User: What is the starting design, and how does it sit on its target?

Expert: It is an antibody Fv against a bacterial YdeI/OmpD-associated family protein.

Target: MPGNVKAALAKRELMETFRARPDYQQNDYLKWIALAVGPAAKDKRLQQMLEELETGGLFKGEPWTPPTPVTRATSKP

Starting design: VH: QVQLVESGGVVVQPGGSLRLSCAASGFAFRNYAMHWVRQAPGKGLEWVSLIRPGGGKAHYSDSVKGRFTISRDNSKNSLYLQMNSLRTEDTALYYCAKLGLPRFVKNADNAWGQGTLVTVSS VL: QSVLTQPPSASGTPGQRVTISCSGSSANIGSGAVNWYQHLPGTAPKLLIYSDDKRQSGVPDRFSGSKSGTSASLAISGLQSEDEADYYCAATDTSRKVVFGGGTKLTVL

Here is the predicted structure of the unmutated complex.
């Protein structure tokens, strides 16, 4: 986890909320922020993640609902 | 369909206590921050409190902080507001709400109940 | 006093354009998204505009929102009699609290 992302999560007390997200969302959020071109775009994606963690119900602008549709990773008894 | 139904509003005396409930259906309640918003007679909307989806963190308006406690039971799809040390200025219609205020959503997800009336009067 | 300042009333005739202002600070409108709600007494509030300028599904395109600095505006073009209602702006502040405007009563003459 990049230091600036870790600091932002800690400042808003969202680290536990982030870690409660499914592993694929945690990894995809971090990759998505890292892949943004330029500091302004990275910050915009960081702020979006922080807001979605605060309000719930969203993942990268899209509604998400548990239970997640069955996948090979999530179909284990 | 999304539904939010508030209950528990009654007449109480100043200094009294009251617990409001909100029953949610038609959406994945545990995934959303939930809010209380109130409207005093002849006044506008005033945000009261929110609780995060997991129920671990809450925020309060300065007008109620220390007197009100928001909580949730995700197994019952229920939101609560415990109101202590009630004052006459707490008299209002109390709404349960799912507020979609993120800057970056493609389509806002928003729902309100019809409200439950709390009257604080001697 | 509400944290966000709106005019207490506005009016127009059918077919006209009306704007409703919402003034805040760098700690709320300047840092967060602005929503607009329509409220008819006896009903639940209805979301019109989110993220400063995006219309909620089912809201006519004659409703529009804008934001500049620490101020926001709701515009209603082609005013109709059913637009008579109370209108509220709202934003999340830097402390993660939601703040509402005092509301504007719109009268259609």
């Amino acid at each position: 986890m990049p230091g600036n992302v870790k600091a932002a999560l800690a400042k808003r007390e969202l680290m536990e909320t982030f870690r409660a997200r499914p592993d694929y969302q945690q990894n995809d959020y971090l990759k998505w922020i890292a892949l943004a071109v330029g500091p302004a775009a990275k910050d915009k994606r960081l702020q979006q993640m922080l807001e979605e963690l605060e309000t719930g119900g969203l993942f990268k602008g899209e509604p998400w609902t548990p239970p997640t549709p069955v996948t090979r990773a999530t179909s284990k008894p | 369909q999304v539904q939010l139904v508030e209950s528990g509003g009654v007449v109480v005396q100043p200094g009294g206590s009251l617990r409001l409930s909100c029953a949610a259906s038609g959406f994945a309640f545990r995934n959303y921050a939930m809010h209380w918003v109130r409207q005093a007679p002849g006044k506008g909307l005033e945000w009261v409190s929110l609780i995060r989806p997991g129920g671990g963190k809450a925020h309060y308006s300065d007008s109620v902080k220390g007197r009100f406690t928001i909580s949730r039971d995700n197994s019952k799809n229920s939101l609560y507001l415990q109101m202590n040390s009630l004052r006459t200025e707490d008299t209002a219609l109390y709404y349960c709400a799912k507020l979609g205020l993120p800057r970056f959503v493609k389509n806002a997800d928003n729902a309100w109940g019809q409200g439950t009336l709390v009257t604080v009067s001697s | 006093q509400s944290v966000l300042t709106q005019p207490p009333s506005a009016s127009g005739t059918p077919g006209q354009r009306v704007t409703i202002s919402c003034s805040g600070s760098s700690a709320n409108i300047g840092s967060g998204a602005v929503n607009w709600y329509q409220h008819l007494p006896g009903t639940a509030p209805k979301l019109l505009i989110y993220s400063d300028d995006k219309r909620q599904s089912g809201v006519p395109d004659r409703f529009s929102g804008s934001k500049s600095g620490t101020s926001a505006s709701l515009a209603i073009s082609g005013l109709q009699s059913e637009d008579e209602a109370d209108y509220y702006c709202a934003a999340t502040d830097t402390s993660r609290k939601v703040v509402f405007g005092g509301g504007t009563k719109l009268t259609v003459l």

Numbering is sequential along each chain. The structures, and whether each swap helps or hurts binding, come from computation, with no measurement to confirm them.

The heavy chain makes most of the contacts. Its CDR-H1 lies along target Thr55 to Gly57 and reaches Trp64 and Pro66. Heavy Arg52, Lys57, Arg103 and Lys106 pair with target Glu54, Glu13, Glu51 and Glu62, respectively, while light Arg96 rests against target Arg12. Each mutant is built on and compared with the reference, the best design so far.

User: What does light V98P do?

Expert: Val98, in CDR-L3, has no stable target contact. The swap is predicted to be neutral and is not kept. Proline makes no contact either, and heavy Phe104 stops packing on target Glu51 at no evident cost.

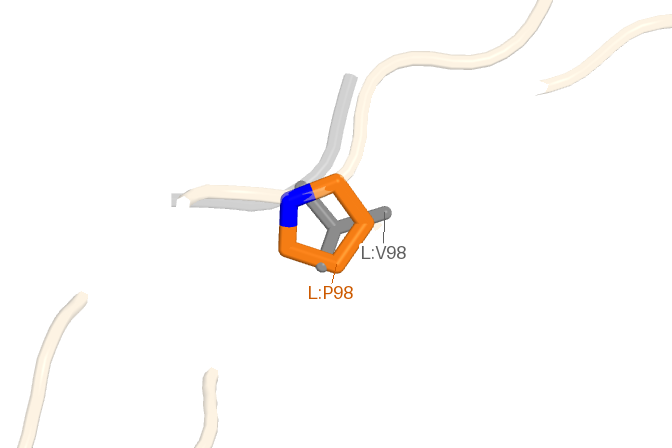
Light V98P, with the old side chain gray and the new one orange; target residues, blue in these close-ups, are too distant to appear. Each close-up shows one of several predicted models, with close polar atoms joined by dashes; the description keeps to bonds found in a majority of the models.

User: And heavy K57Y with heavy V105M?

Expert: Lys57 in CDR-H2 forms a salt bridge with target Glu13, and Val105 in CDR-H3 packs against target Leu58. Predicted affinity is about unchanged, so the reference stays. Tyrosine only grazes Glu13, while methionine preserves the Leu58 contact. The salt bridge may be dispensable.

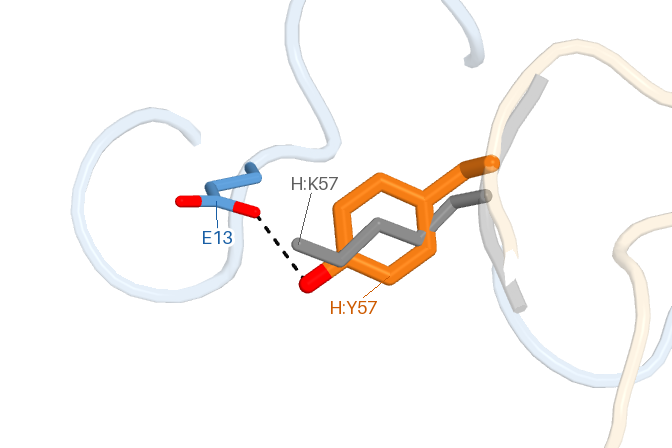
Heavy K57Y beside target Glu13.

User: What about heavy L101P with light A33G?

Expert: Neither Leu101 in CDR-H3 nor Ala33 in CDR-L1 consistently touches the target. The mutant is level by the score and is set aside. Proline just brushes target Leu58 and glycine touches nothing, so the interface hardly changes.

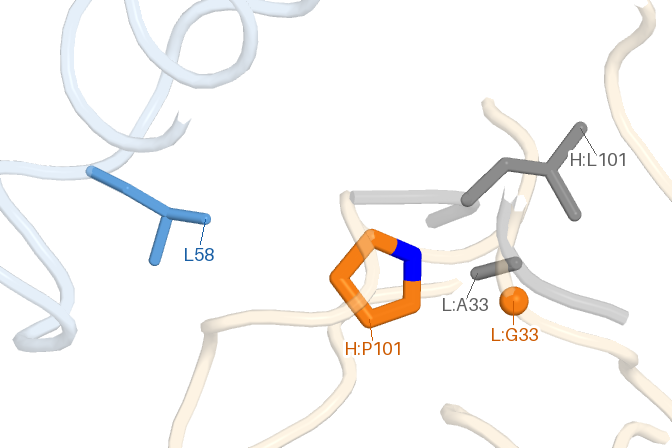
Heavy L101P and light A33G, with target Leu58.

User: How do heavy R52S and heavy R103S fare?

Expert: Arg52 in CDR-H2 hydrogen-bonds to the backbone of target Arg12 and Glu13, packs on Leu14 and pairs with Glu54. Arg103 in CDR-H3 holds target Glu51 through a salt bridge, packing and a backbone hydrogen bond. The mutant underperforms in silico and is discarded. No reliable binding pose emerges. Serine is probably too short and lacks the charge to replace these links, though the two swaps cannot be judged separately.

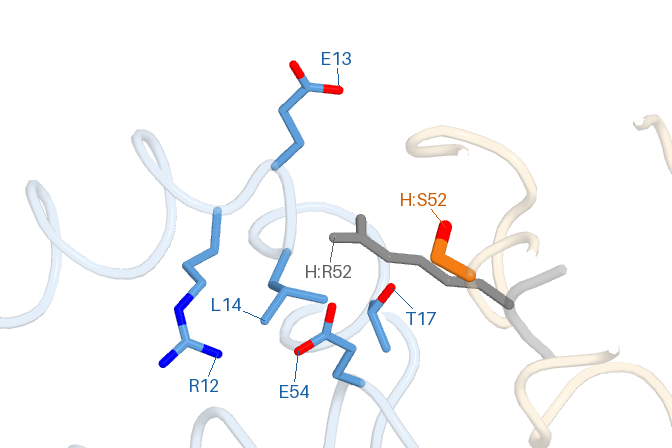
Heavy R52S with target Arg12, Glu13, Leu14, Thr17 and Glu54.

User: What happens with heavy P102N?

Expert: Pro102 in CDR-H3 rests on target Thr55 and Leu58. The swap is a predicted gain and becomes the reference. Asparagine hydrogen-bonds to the backbone of target Glu51. Proline has no hydrogen-bond donor, so a small amide likely suits this partly polar surface better.

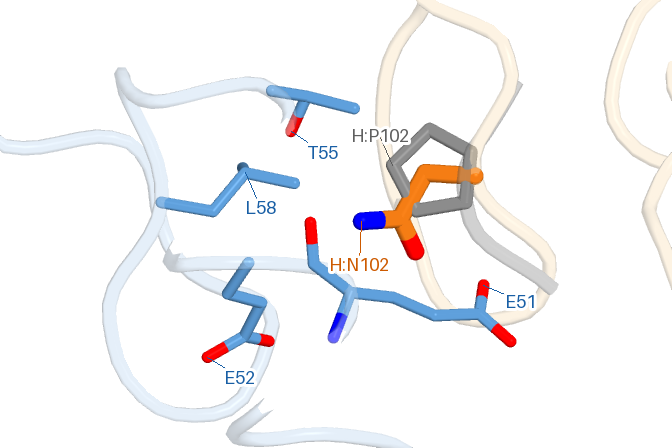
Heavy P102N among target Glu51, Glu52, Thr55 and Leu58.

User: And heavy N31V with heavy A33Y?

Expert: Both sit in CDR-H1. Asn31 bonds backbone to backbone with target Gly57, hydrogen-bonds to the Trp64 backbone and packs on Trp64 and Pro66. Ala33 lies against target Thr55, their backbones hydrogen-bonded. Predicted affinity decreases, and the reference stands.

Valine keeps the packing and the Gly57 bond but loses the Trp64 bond. Tyrosine packs on Glu54 and Thr55 without the backbone bond, and heavy Arg52 loses its Glu54 salt bridge and Leu14 contact. The ring may crowd this spot, although either swap could be responsible.

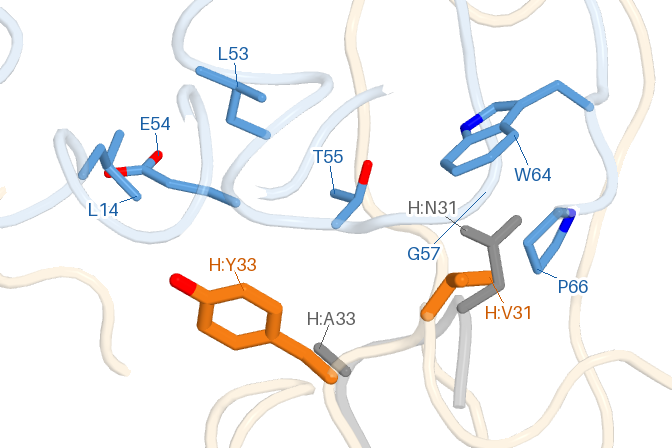
Heavy N31V and A33Y, with target residues including Glu54, Thr55, Gly57 and Trp64.

User: What about heavy I51Q with heavy N110E?

Expert: Ile51 in CDR-H2 and Asn110 in CDR-H3 have no lasting target contacts. The mutant is superior by the score, and both swaps carry forward. Neither new residue engages the target, and heavy Arg30 lets go of target Pro66 and Pro67. The contacts do not explain this result.

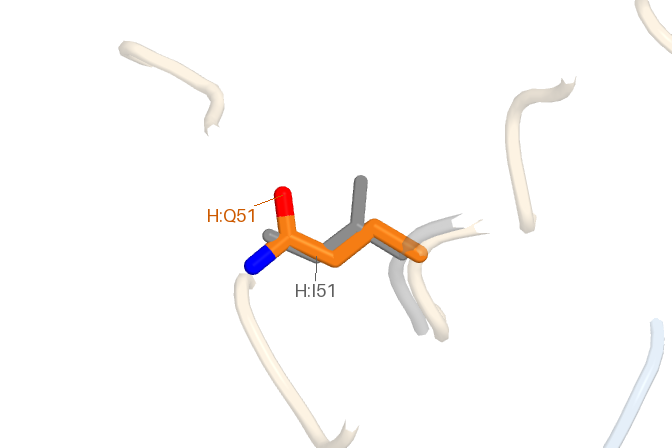
Heavy I51Q, with no target residue near enough to draw.

User: How about heavy K57Y with light R96H?

Expert: Lys57 packs and pairs with target Glu13. Arg96 in CDR-L3 now forms a salt bridge with target Glu54, but also lies against the like-charged Arg12. The pair is predicted to be neutral and is not adopted. Tyrosine packs on Glu13, and histidine touches and hydrogen-bonds to Arg12. Relief from repulsion may offset the two lost salt bridges.

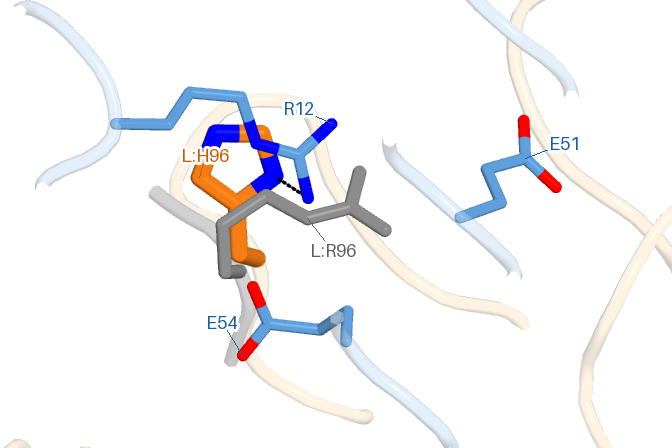
Light R96H with target Arg12, Glu51 and Glu54.

User: What does heavy Y32S do?

Expert: Tyr32 in CDR-H1 covers target Gly56 and Gly57. The swap is a predicted loss and is dropped. Serine only skims target Thr55, which heavy Pro53 now touches too. Glycines leave backbone exposed for a flat ring to lie on, and serine may offer too little in its place.

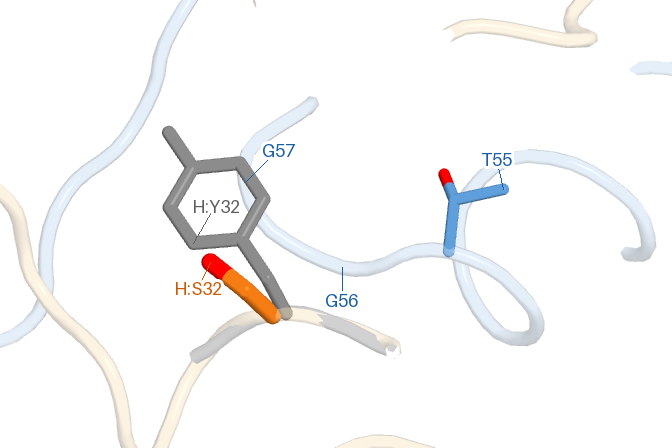
Heavy Y32S near target Thr55, Gly56 and Gly57.

User: And heavy Y32T?

Expert: This replaces the same ring over the two glycines. The mutant performs on a par in silico, so tyrosine stays. Threonine also just skims Thr55, but heavy Arg52, Pro53 and Asn102 gain packing on target Glu54, Thr55 and Leu58, respectively. Other contacts go, including heavy Lys106's salt bridge. The repacking may compensate, and losing the ring cannot alone explain serine's result.

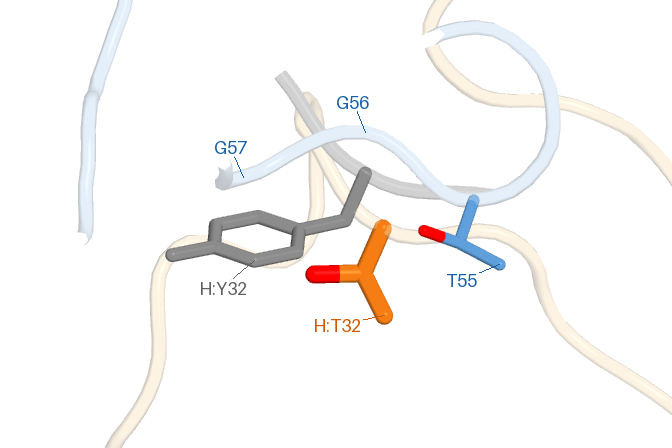
Heavy Y32T near target Thr55, Gly56 and Gly57.

User: What about heavy R52K with light R96Q?

Expert: Both arginines pair with target Glu54 and contact Arg12, and Arg52 also holds Glu13 and Leu14. Predicted affinity holds about steady, and the reference is unchanged. Lysine retains the salt bridge, Leu14 packing and Arg12 backbone bond, though not the Glu13 bond. Glutamine rests on Arg12 without charge repulsion. One positive partner for Glu54 seems sufficient.

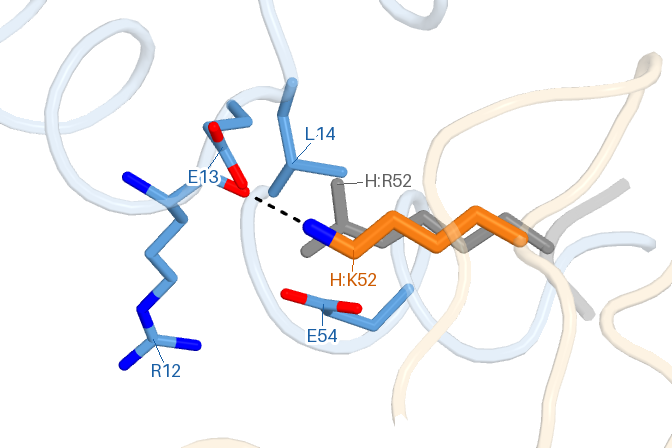
Heavy R52K with target Arg12, Glu13, Leu14 and Glu54.

User: How do heavy R30G and heavy V105P fare?

Expert: Arg30 in CDR-H1 no longer has a stable contact, and Val105 packs on target Leu58. The mutant outperforms in silico and takes over as the reference. Glycine touches nothing, and proline only brushes target Leu58 and Gly61. However, heavy Lys106 gains a backbone-to-backbone bond with Gly61 and heavy Asn102 packs on Leu58, while heavy Phe104 leaves target Gln47 and Glu51. Proline may hold CDR-H3 in a favorable shape, but neither swap is tested alone.

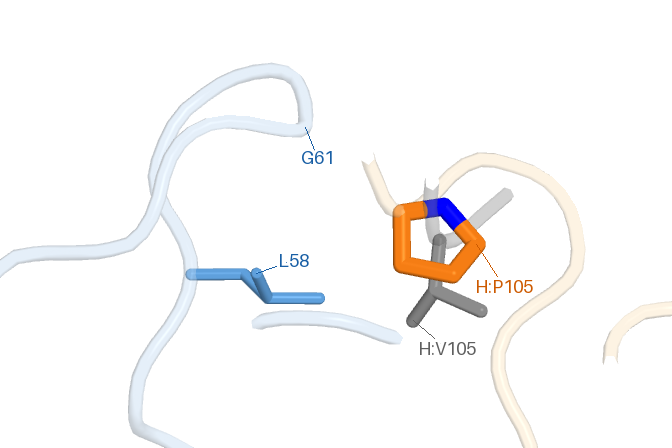
Heavy V105P beside target Leu58 and Gly61.

User: And heavy Y32R with heavy F104N?

Expert: Tyr32 covers the two glycines, and Phe104 in CDR-H3 lies against Lys44 and Gln48 on a target helix. The pair is predicted to be deleterious and is not kept. The pose shifts, with arginine bonding to the Thr55 backbone and touching Gly56, and asparagine moving to Leu58. Heavy Asn102 loses its packing and heavy Lys106 its Gly61 bond, though Lys106 and heavy Asn107 find new contacts. Removing both rings probably unseats the loops.

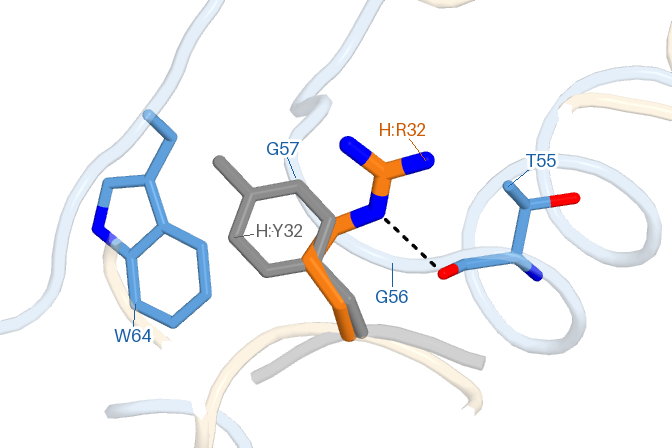
Heavy Y32R with target Thr55, Gly56, Gly57 and Trp64.

User: What happens with heavy F104Y and light R96V?

Expert: Phe104 packs on target Lys44 and Gln48, and Arg96 pairs with target Glu54 close to Arg12. Predicted affinity increases, and both swaps enter the reference. Tyrosine keeps the same helix contacts, and valine packs on Glu54 with no charge to repel Arg12. That relief may help, but histidine and glutamine bring no predicted gain in their mutants, so valine's shape or tyrosine's hydroxyl could matter too.

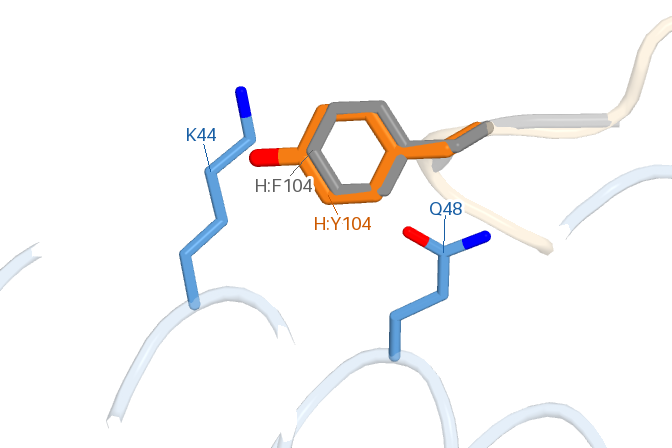
Heavy F104Y against target Lys44 and Gln48.

User: What about heavy A28T with light V96L?

Expert: Ala28 in CDR-H1 grazes target Thr65 and Pro66, and Val96 rests on target Glu54. The mutant is inferior by the score, so the reference stays. Threonine packs on Thr65, and leucine reaches target Arg12, Leu50 and Glu54. Heavy Arg52 adds packing on Glu54, and the light Thr94 backbone bonds to Arg12. These added contacts leave the predicted loss unexplained.

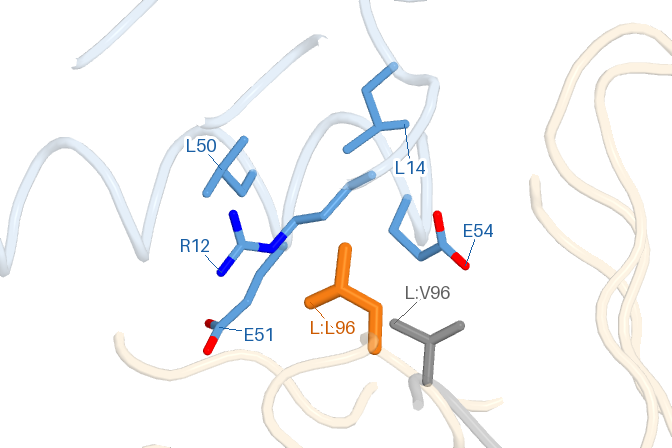
Light V96L among target Arg12, Leu14, Leu50, Glu51 and Glu54.

User: And light V96L with light V98P?

Expert: Val96 touches target Glu54, and Val98 has no stable contact. The pair is predicted to be neutral and is not carried forward. Leucine makes the same contacts as before plus target Glu51, the Arg52 and Thr94 contacts recur, and proline stays clear. Since V98P alone is also neutral in the predictions, this hints that heavy A28T causes the previous mutant's decline.

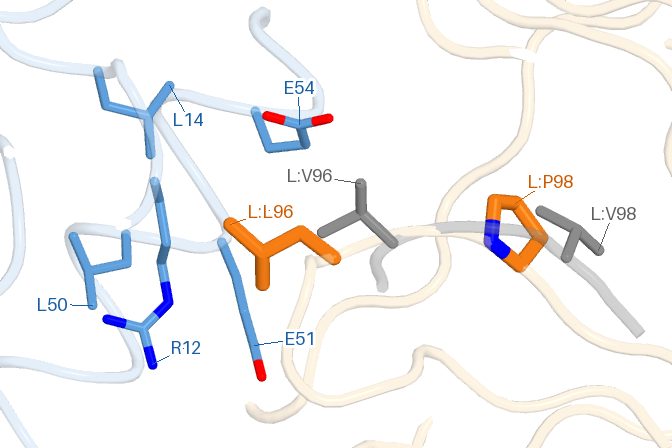
Light V96L and V98P, with target Arg12, Leu14, Leu50, Glu51 and Glu54.

User: Which design is best overall?

Expert: It combines heavy R30G, I51Q, P102N, F104Y, V105P and N110E with light R96V. It is far superior to the start by the score, and its interface is confidently modelled.

Final design: VH: QVQLVESGGVVVQPGGSLRLSCAASGFAFGNYAMHWVRQAPGKGLEWVSLQRPGGGKAHYSDSVKGRFTISRDNSKNSLYLQMNSLRTEDTALYYCAKLGLNRYPKNADEAWGQGTLVTVSS VL: QSVLTQPPSASGTPGQRVTISCSGSSANIGSGAVNWYQHLPGTAPKLLIYSDDKRQSGVPDRFSGSKSGTSASLAISGLQSEDEADYYCAATDTSVKVVFGGGTKLTVL

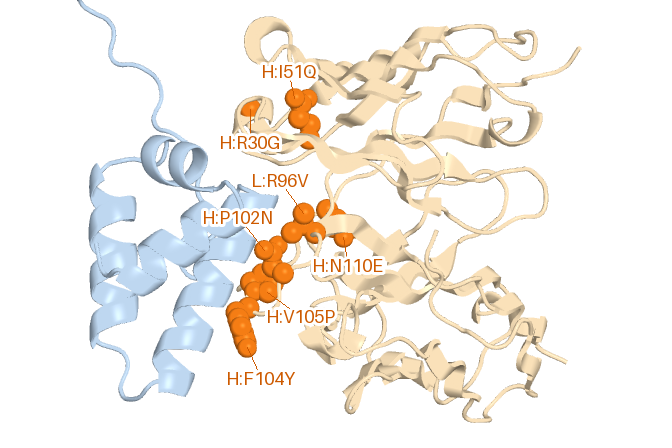
The final complex, with the target pale blue, the binder pale orange and the changed side chains as orange spheres.

User: What does this target want from a binder?

Expert: The predictions favor long, positive side chains facing its glutamates: arginine or lysine at heavy 52 for Glu54, and arginine at heavy 103 for Glu51. Heavy Lys57 and Lys106 add salt bridges that seem more expendable.

They also favor CDR-H1 lying close along the target backbone, with asparagine at heavy 31, tyrosine (or threonine) at 32 and alanine at 33. CDR-H3 does best with asparagine at 102, which in the final model bonds to target Thr55 and packs on Leu58, an aromatic ring at 104 against Lys44 and Gln48, and proline at 105. A compact, uncharged valine suits light 96 near target Arg12.

They disfavor serine at heavy 32 and, as pairs, shortening heavy 52 and 103, putting valine at 31 with a bulky ring at 33, or removing both rings at 32 and 104. Threonine at heavy 28 is suspect, and extra contacts alone do not ensure a predicted gain.